# Changing a minibinder against bacterial adenylate kinase

Target, bacterial adenylate kinase: MRLNIILLGPPGCGKGTQAKMLTEKYHIPQISTGDILREAVKNKTPLGLEAKTYMDSGKLVPDDVVIGIIQDRLKQPDCEKGFILDGFPRTVVQAEALDDTLKTMGKKIEHAISISVDEEELLRRLTGRRTCRSCGAMFHILFNPPKKEGICDKCSGELYQRDDDKEETIRNRLNVYNQQTAPLIDYYQKKELLRTIEGVGKIEDIFRKIEEVIKGK

Starting binder: NAIEELEEIYEEISDALEDIFLDAVFDVYDNAPEMSSEETRRRLESLAEDYNAAMAIVTAIYKRLLAELQ

Predicted starting complex, target first:
């Protein structure tokens, strides 16, 4: 069967790691909105050039242009076994439009995998991050600590906490994510496509749970 | 000749600025699930404003130098 997957999860849930493991094991591409826009613009496709006019004006690329670029991407041979959409759709309107487009291609979403992580666990993961001012190397005070507190292992530069990693900022971003995602979760649940995975524990255990839902039914 | 060299430099700088701008735009799209629609629009507007301002400066310098060579 095809592995046509929507991947959902808040920041810090491990979504990227799980997507990489899926792409490596099942030989299906991960398709992010930014990457498909970059490819279309670089290759100067008609839809890529249209998207660029919006970008140059500081405007959002319209949904129909994004979906058209996705459609062109999904026609490529590496999508025959399936694909992973990450970052799109983000709304029910986008999900409905995507489903309509996939239907014209004889395709459908098979699984909407939602990685669920407790908010306090996400805060611990995200607030512990430290970044080197000089070289951009990343550390975590608990999971990947520097050898000397506050000092980059690579270049001896100063480590700091980005404003994006501060608790208030992270709580606001999680709240925005949850508000935007709730209707989308309901949409896929009503279609019996939603697969909720608890994103706590070892990376390999989370991956095994994902594989169970993909293979199960 | 000097005019051809100036044009080549202008093209190189323009291409580099566009690459930096577009990479930042694509990063905004990858982070959009975590941002409100208002924040997303604000970041895209700010990037375009910065890019246009930088290109205006580069273009003005190019035109001045070109006029000096003619």
């Amino acid at each position: 069967m095809r592995l046509n997957i929507i991947l959902l999860g808040p920041p810090g849930c491990g979504k990227g790691t799980q997507a990489k493991m899926l792409t490596e094991k099942y030989h299906i591409p991960q398709i992010s909105t930014g990457d498909i826009l970059r490819e279309a613009v670089k290759n100067k496709t008609p839809l890529g050039l249209e998207a660029k006019t919006y970008m140059d004006s500081g405007k959002l690329v319209p949904d129909d242009v994004v979906i058209g670029i996705i459609q062109d991407r999904l026609k490529q041979p590496d999508c025959e076994k399936g694909f992973i959409l990450d970052g799109f759709p983000r709304t029910v309107v986008q999900a409905e439009a995507l489903d309509d487009t996939l239907k014209t291609m004889g395709k459908k979403i098979e699984h909407a995998i939602s990685i669920s992580v407790d908010e306090e666990e996400l805060l611990r993961r995200l607030t512990g991050r430290r970044t080197c001012r000089s070289c951009g190397a990343m550390f975590h005070i608990l999971f990947n600590p520097p050898k000397k507190e506050g000092i980059c292992d690579k270049c001896s530069g100063e480590l700091y906490q980005r404003d994006d990693d501060k608790e208030e900022t992270i709580r606001n971003r999680l709240n925005v994510y949850n508000q935007q995602t709730a209707p989308l979760i309901d949409y896929y649940q009503k279609k019996e496509l939603l697969r909720t995975i608890e994103g706590v524990g070892k990376i390999e255990d989370i991956f095994r749970k994902i594989e169970e839902v993909i293979k199960g039914k | 000749n000097a005019i051809e060299e100036l044009e080549e430099i202008y093209e190189e700088i323009s291409d580099a600025l566009e690459d930096i701008f577009l990479d930042a735009v694509f990063d905004v799209y990858d982070n959009a699930p975590e941002m409100s629609s208002e924040e997303t629009r604000r970041r895209l507007e700010s990037l375009a404003e910065d890019y246009n301002a930088a290109m205006a400066i580069v273009t003005a310098i190019y035109k001045r130098l070109l006029a000096e060579l003619q």

Every structure and binding outcome here comes from computation, and none has been measured.

## Candidate 1: D30R

Assuming the binder acquires D30R, the complex is predicted to be far less stable. Asp30, in the binder's first helix, hydrogen-bonds to target Ser32 and the backbone of Gly34, despite the like charge of target Asp35 nearby. Arginine might seem a better charge match, but it yields no reliable bound structure. The site probably needs a short hydrogen-bond acceptor. The starting binder remains the parent, meaning the best design so far.

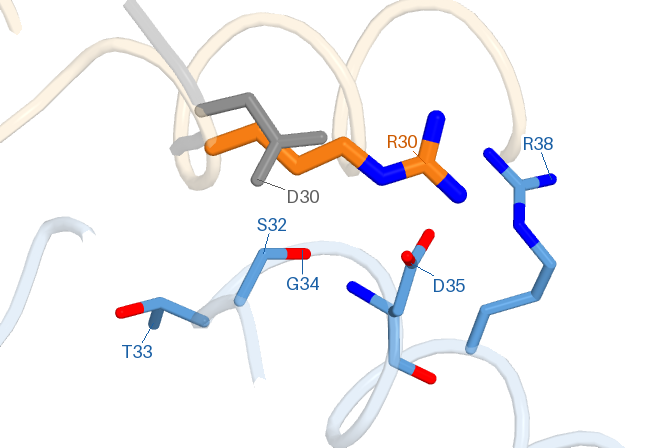
D30R laid onto the parent's pose, with the old side chain gray, the new one orange, and target Ser32, Gly34 and Asp35 among the blue residues. Dashes in these pictures mark polar contacts in a single prediction; the discussion ignores those that don't recur across predictions.

## Candidate 2: Y29M/A32Q

With Y29M/A32Q, this binder is modelled as holding the target much more loosely. Both positions are in the first helix. Tyr29 lies against target Thr33, Leu37, Leu60 and Val61 and hydrogen-bonds to the Val61 backbone, while Ala32 meets target Arg90. The candidate cannot be placed with confidence. Losing tyrosine's ring and hydroxyl is a plausible cause, though the larger glutamine may contribute.

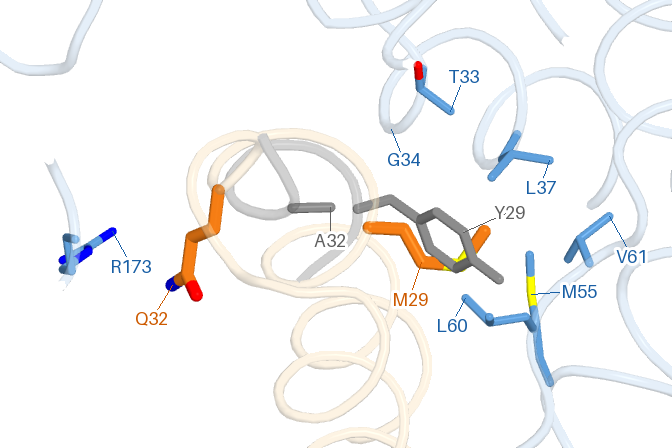
Y29M/A32Q laid onto the parent's pose, with target Thr33, Leu37, Leu60, Val61 and Arg173.

## Candidate 3: P33L/A60G

For P33L/A60G, the prediction is improved binding relative to the parent. Pro33, near the end of the first helix, contacts target Gly87 and Arg90. Leucine keeps Arg90 and reaches target Tyr177, and the backbones of binder Ala32 and Leu33 now hydrogen-bond to target Gln180. Binder Glu18 also gains packing against target Lys52.

Replacing proline probably frees the backbone while adding hydrophobic reach. Position 60, in the binder's second helix, makes no lasting contact either way, but its contribution cannot be separated. Both changes carry forward.

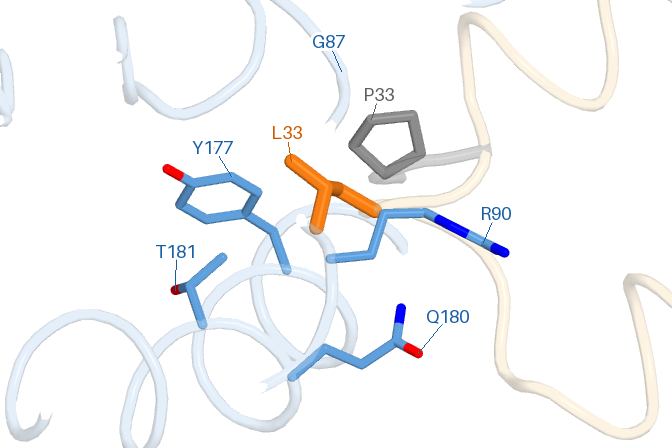
P33L with target Gly87, Arg90, Tyr177, Gln180 and Thr181.

## Candidate 4: I20V

I20V is expected to leave binding about as it is. Neither side chain at this first-helix position engages the target consistently, so removing one carbon presumably matters little. The parent keeps Ile20.

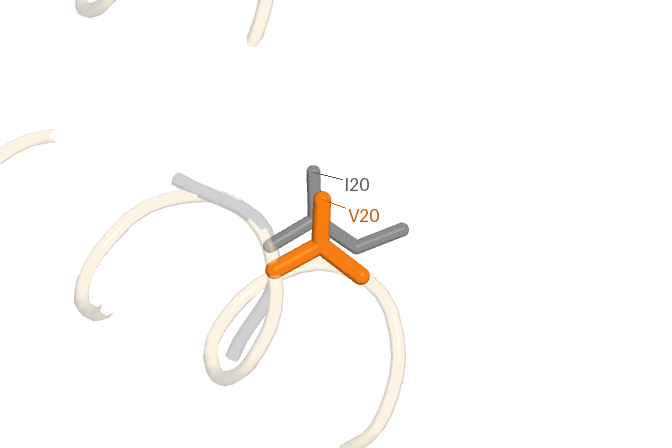
I20V, with no target residue near enough to draw.

## Candidate 5: S36Q

S36Q appears detrimental to predicted binding. Ser36, in the loop between the binder's helices, grazes target Val176 and Gln180, whereas glutamine brushes target Leu60 instead.

Binder Tyr29 loses its packing on Leu60, and binder Ala32 loses both its packing on target Arg90 and its bond to Gln180. New backbone hydrogen bonds from both residues to Arg90, plus contact between binder Leu33 and target Pro11, apparently fail to compensate. Ser36 stays.

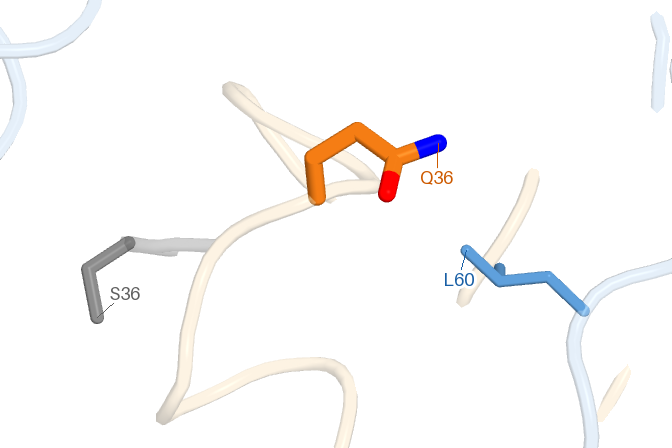
S36Q with target Leu60, the parent laid onto the new pose.

## Candidate 6: D27L/D30G

The D27L/D30G pair compromises computed affinity. First-helix position 27 stays clear of the target before and after, while Gly30 gives up the hydrogen bonds to target Ser32 and Gly34. Binder Phe21, Val25 and Phe26 lose contact with target Asp56, Met55 and Val41, respectively, although binder Glu34 gains packing on target Arg173. Taken with D30R, this suggests Asp30 is worth keeping, and glycine may also loosen the helix. Neither change is kept.

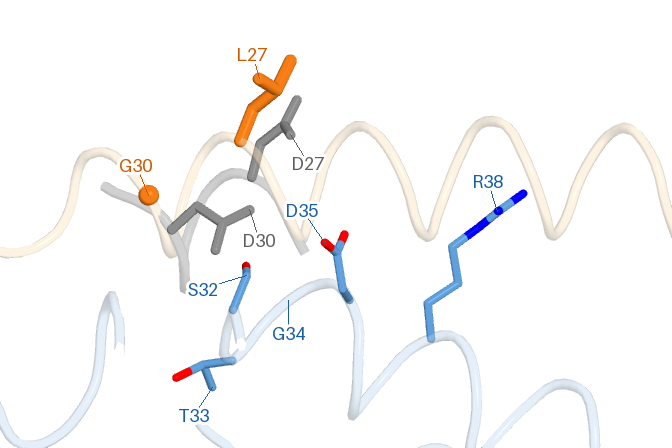
D27L/D30G with target Ser32, Thr33, Gly34, Asp35 and Arg38.

## Candidate 7: F26Y/Y29D

If the binder takes on F26Y/Y29D, the modelled complex becomes much less stable. Phe26, one helical turn from Tyr29, nestles among target Gly34, Leu37, Arg38, Val41 and Met55. No dependable binding arrangement emerges for the candidate. Adding a hydroxyl and a charge to this largely nonpolar patch probably carries a heavy desolvation cost, though the two effects cannot be told apart.

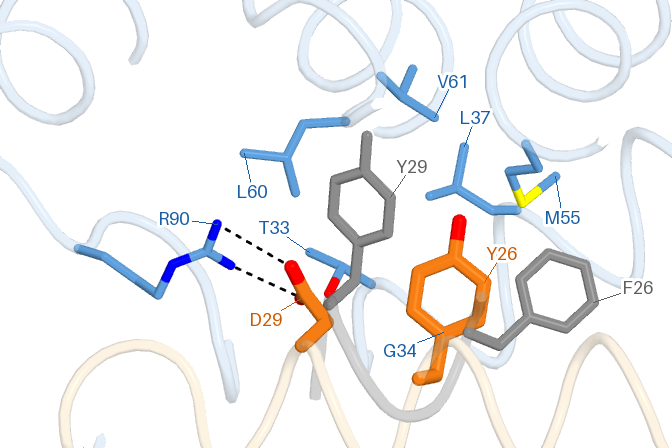
F26Y/Y29D with target residues including Leu37, Met55, Leu60 and Val61.

## Candidate 8: F26N/Y29L

As for F26N/Y29L, the predicted grip on the target is far looser. Both aromatic rings disappear, and the binder's placement is again uncertain. Leucine is hydrophobic but cannot make tyrosine's hydrogen bond to target Val61, and asparagine is a small, polar substitute beside target Leu37 and Met55. Either could be responsible. The parent retains both rings.

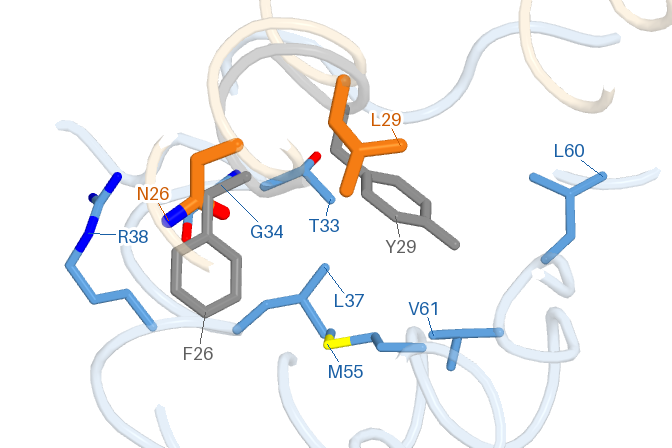
F26N/Y29L laid onto the parent's pose, with target Leu37, Arg38, Met55, Leu60 and Val61.

## Candidate 9: T40S

For T40S, the computed call is essentially unchanged binding. Thr40, in the second helix, only skims target Leu60, and serine drops that touch. Binder Phe26 also loses target Val41, suggesting that neither contact counts for much. The change is not carried forward.

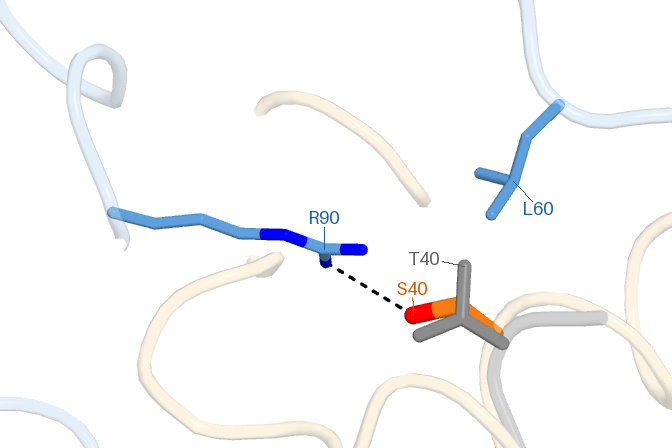
T40S with target Leu60 and Arg90.

## Candidate 10: R41N

R41N is expected to improve binding greatly. In the parent, second-helix Arg41 just grazes target Gly58, and asparagine lightly touches both Gly58 and Leu60. Elsewhere, binder Glu34 gains packing on target Arg173, and binder Phe26 loses target Val41.

These small shifts do not explain so large a gain. One possibility is that a compact, neutral side chain fits beside this target loop more easily than a long, charged one. This candidate becomes the parent.

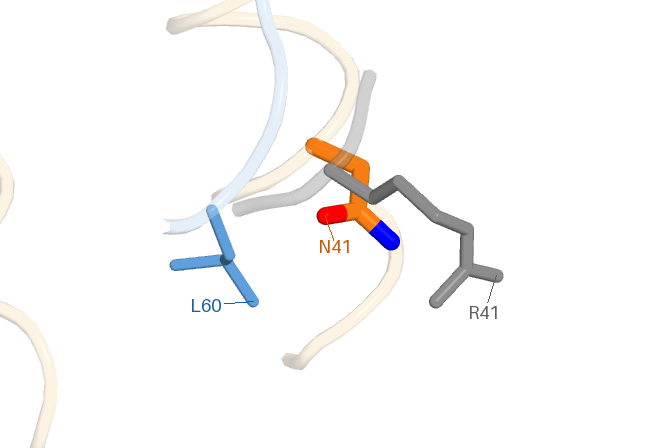
R41N with target Leu60.

## Candidate 11: M35E

M35E looks harmful to binding in the prediction. This binder loop residue hydrogen-bonds to target Gln180 through its backbone, and glutamate preserves that bond. The contacts therefore offer no explanation, although a charge at the interface edge may be costly. Met35 stays.

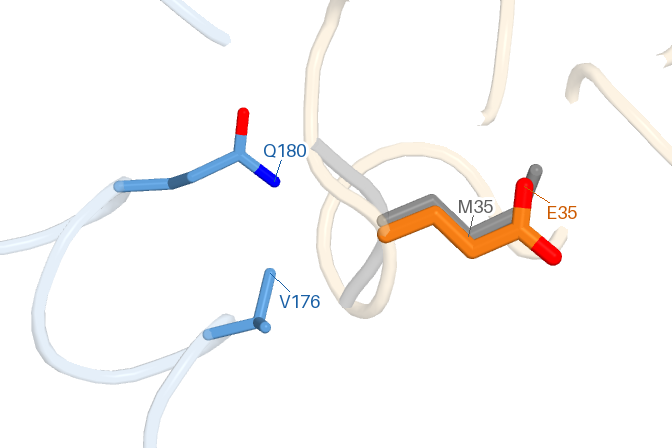
M35E with target Val176 and Gln180.

## Candidate 12: I9R/T40V

The I9R/T40V pair boosts predicted affinity. Position 9, in the first helix, has no sustained target contact with either side chain, and Val40 skims target Leu60 just as threonine does. Swapping a hydroxyl for a methyl may suit that leucine, but the contacts neither account for the gain nor assign it to one change. Both enter the parent.

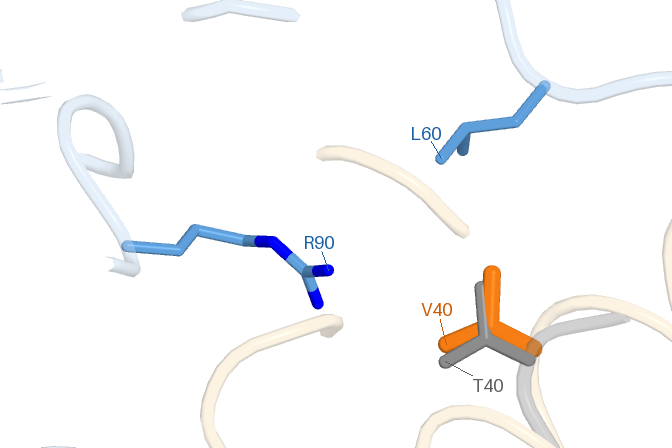
T40V with target Leu60 and Arg90.

## Candidate 13: L47Y

With L47Y in place, the complex is predicted to be about as stable as before. Neither residue at this second-helix position holds a target contact, so the ring seems to add nothing. The parent keeps Leu47.

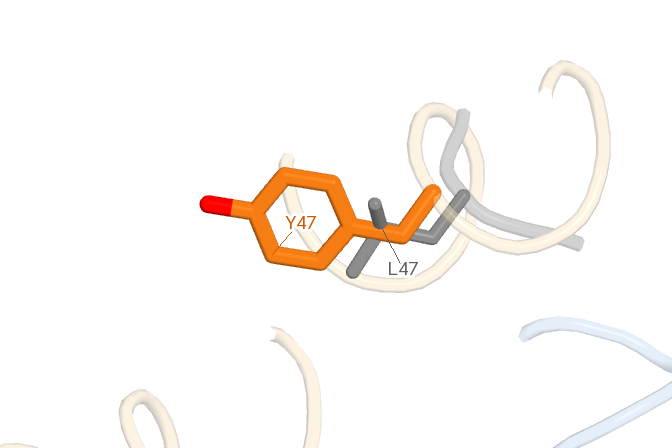
L47Y, with no target residue within drawing range.

## Candidate 14: D23S/L44S

Given D23S/L44S, the binder is computed to attach far more loosely. First-helix Asp23 forms a salt bridge with target Arg38, which serine scarcely reaches. Second-helix Leu44 rests on target Leu60, whereas serine only brushes Gly58 and Leu60. Binder Val40 now settles against Leu60, evidently without making up the difference. The lost charge pair, the lost hydrophobic cover or both may be to blame, and neither change is kept.

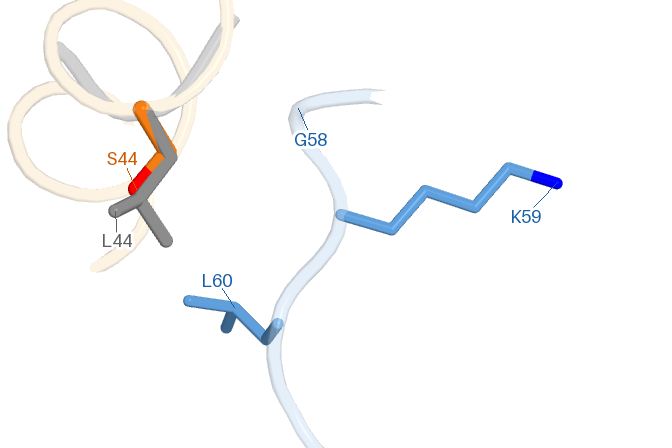
L44S with target Gly58, Lys59 and Leu60.

## Candidate 15: E18K/E45A

For E18K/E45A, modelled binding is greatly weakened relative to the parent. First-helix Glu18 lies along target Lys52 and forms a salt bridge with it, while second-helix Glu45 grazes target Gly58. Neither replacement keeps a steady contact, and the binder adopts a different pose. Turning an attraction to Lys52 into a repulsion is the likelier cause, but E18K is not tested alone.

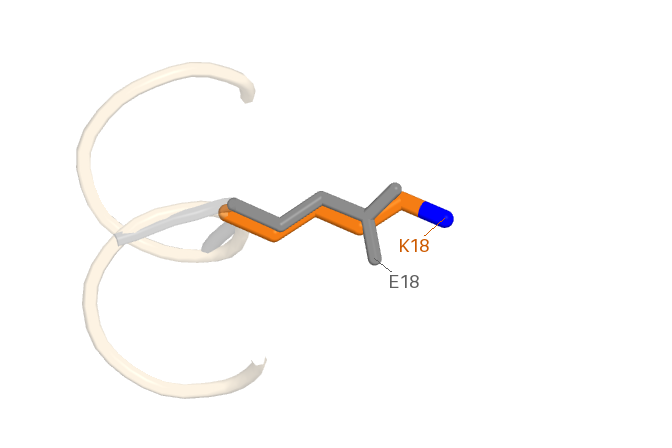
E18K with the parent laid onto the new pose and no target residue close enough to draw.

## The resulting design: I9R/P33L/T40V/R41N/A60G

The best design overall is candidate 12: NAIEELEERYEEISDALEDIFLDAVFDVYDNALEMSSEEVNRRLESLAEDYNAAMAIVTGIYKRLLAELQ

It is predicted to bind far better than the starting binder, and its interface is modelled with confidence.

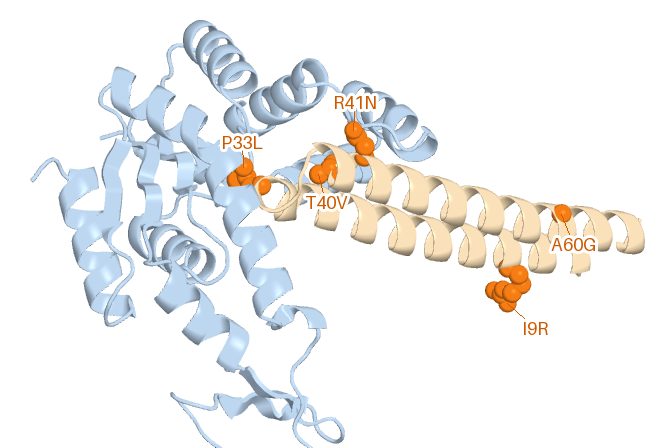
The whole final complex, with the target pale blue, the binder pale orange and side chains that differ from the start as orange spheres.

## What this target wants

The predictions favor a first helix with aromatic Phe26 and Tyr29 on the target patch around Leu37, Met55, Leu60 and Val61, flanked by binder Phe21 and Val25. They also favor acidic residues around that core: binder Glu18 for target Lys52, binder Asp23 for target Arg38, and binder Asp30 for target Ser32 and Gly34. Apart from Asp30, the support comes from contacts and paired changes.

Near the binder's turn, the preferred arrangement has hydrophobic Leu33 against target Arg90, Tyr177 and Thr181, backbone hydrogen bonds to target Gln180, and binder Met35 and Ser36 retained. On the second helix, it places nonpolar Val40 and Leu44 and compact, neutral Asn41 beside target Leu60. R41N is the only gain traced to a single change.

The models argue against replacing the aromatic pair, removing or reversing the contacting acids, and putting glutamate at binder position 35 or glutamine at 36. Swaps away from the target at binder positions 20 and 47 make little predicted difference.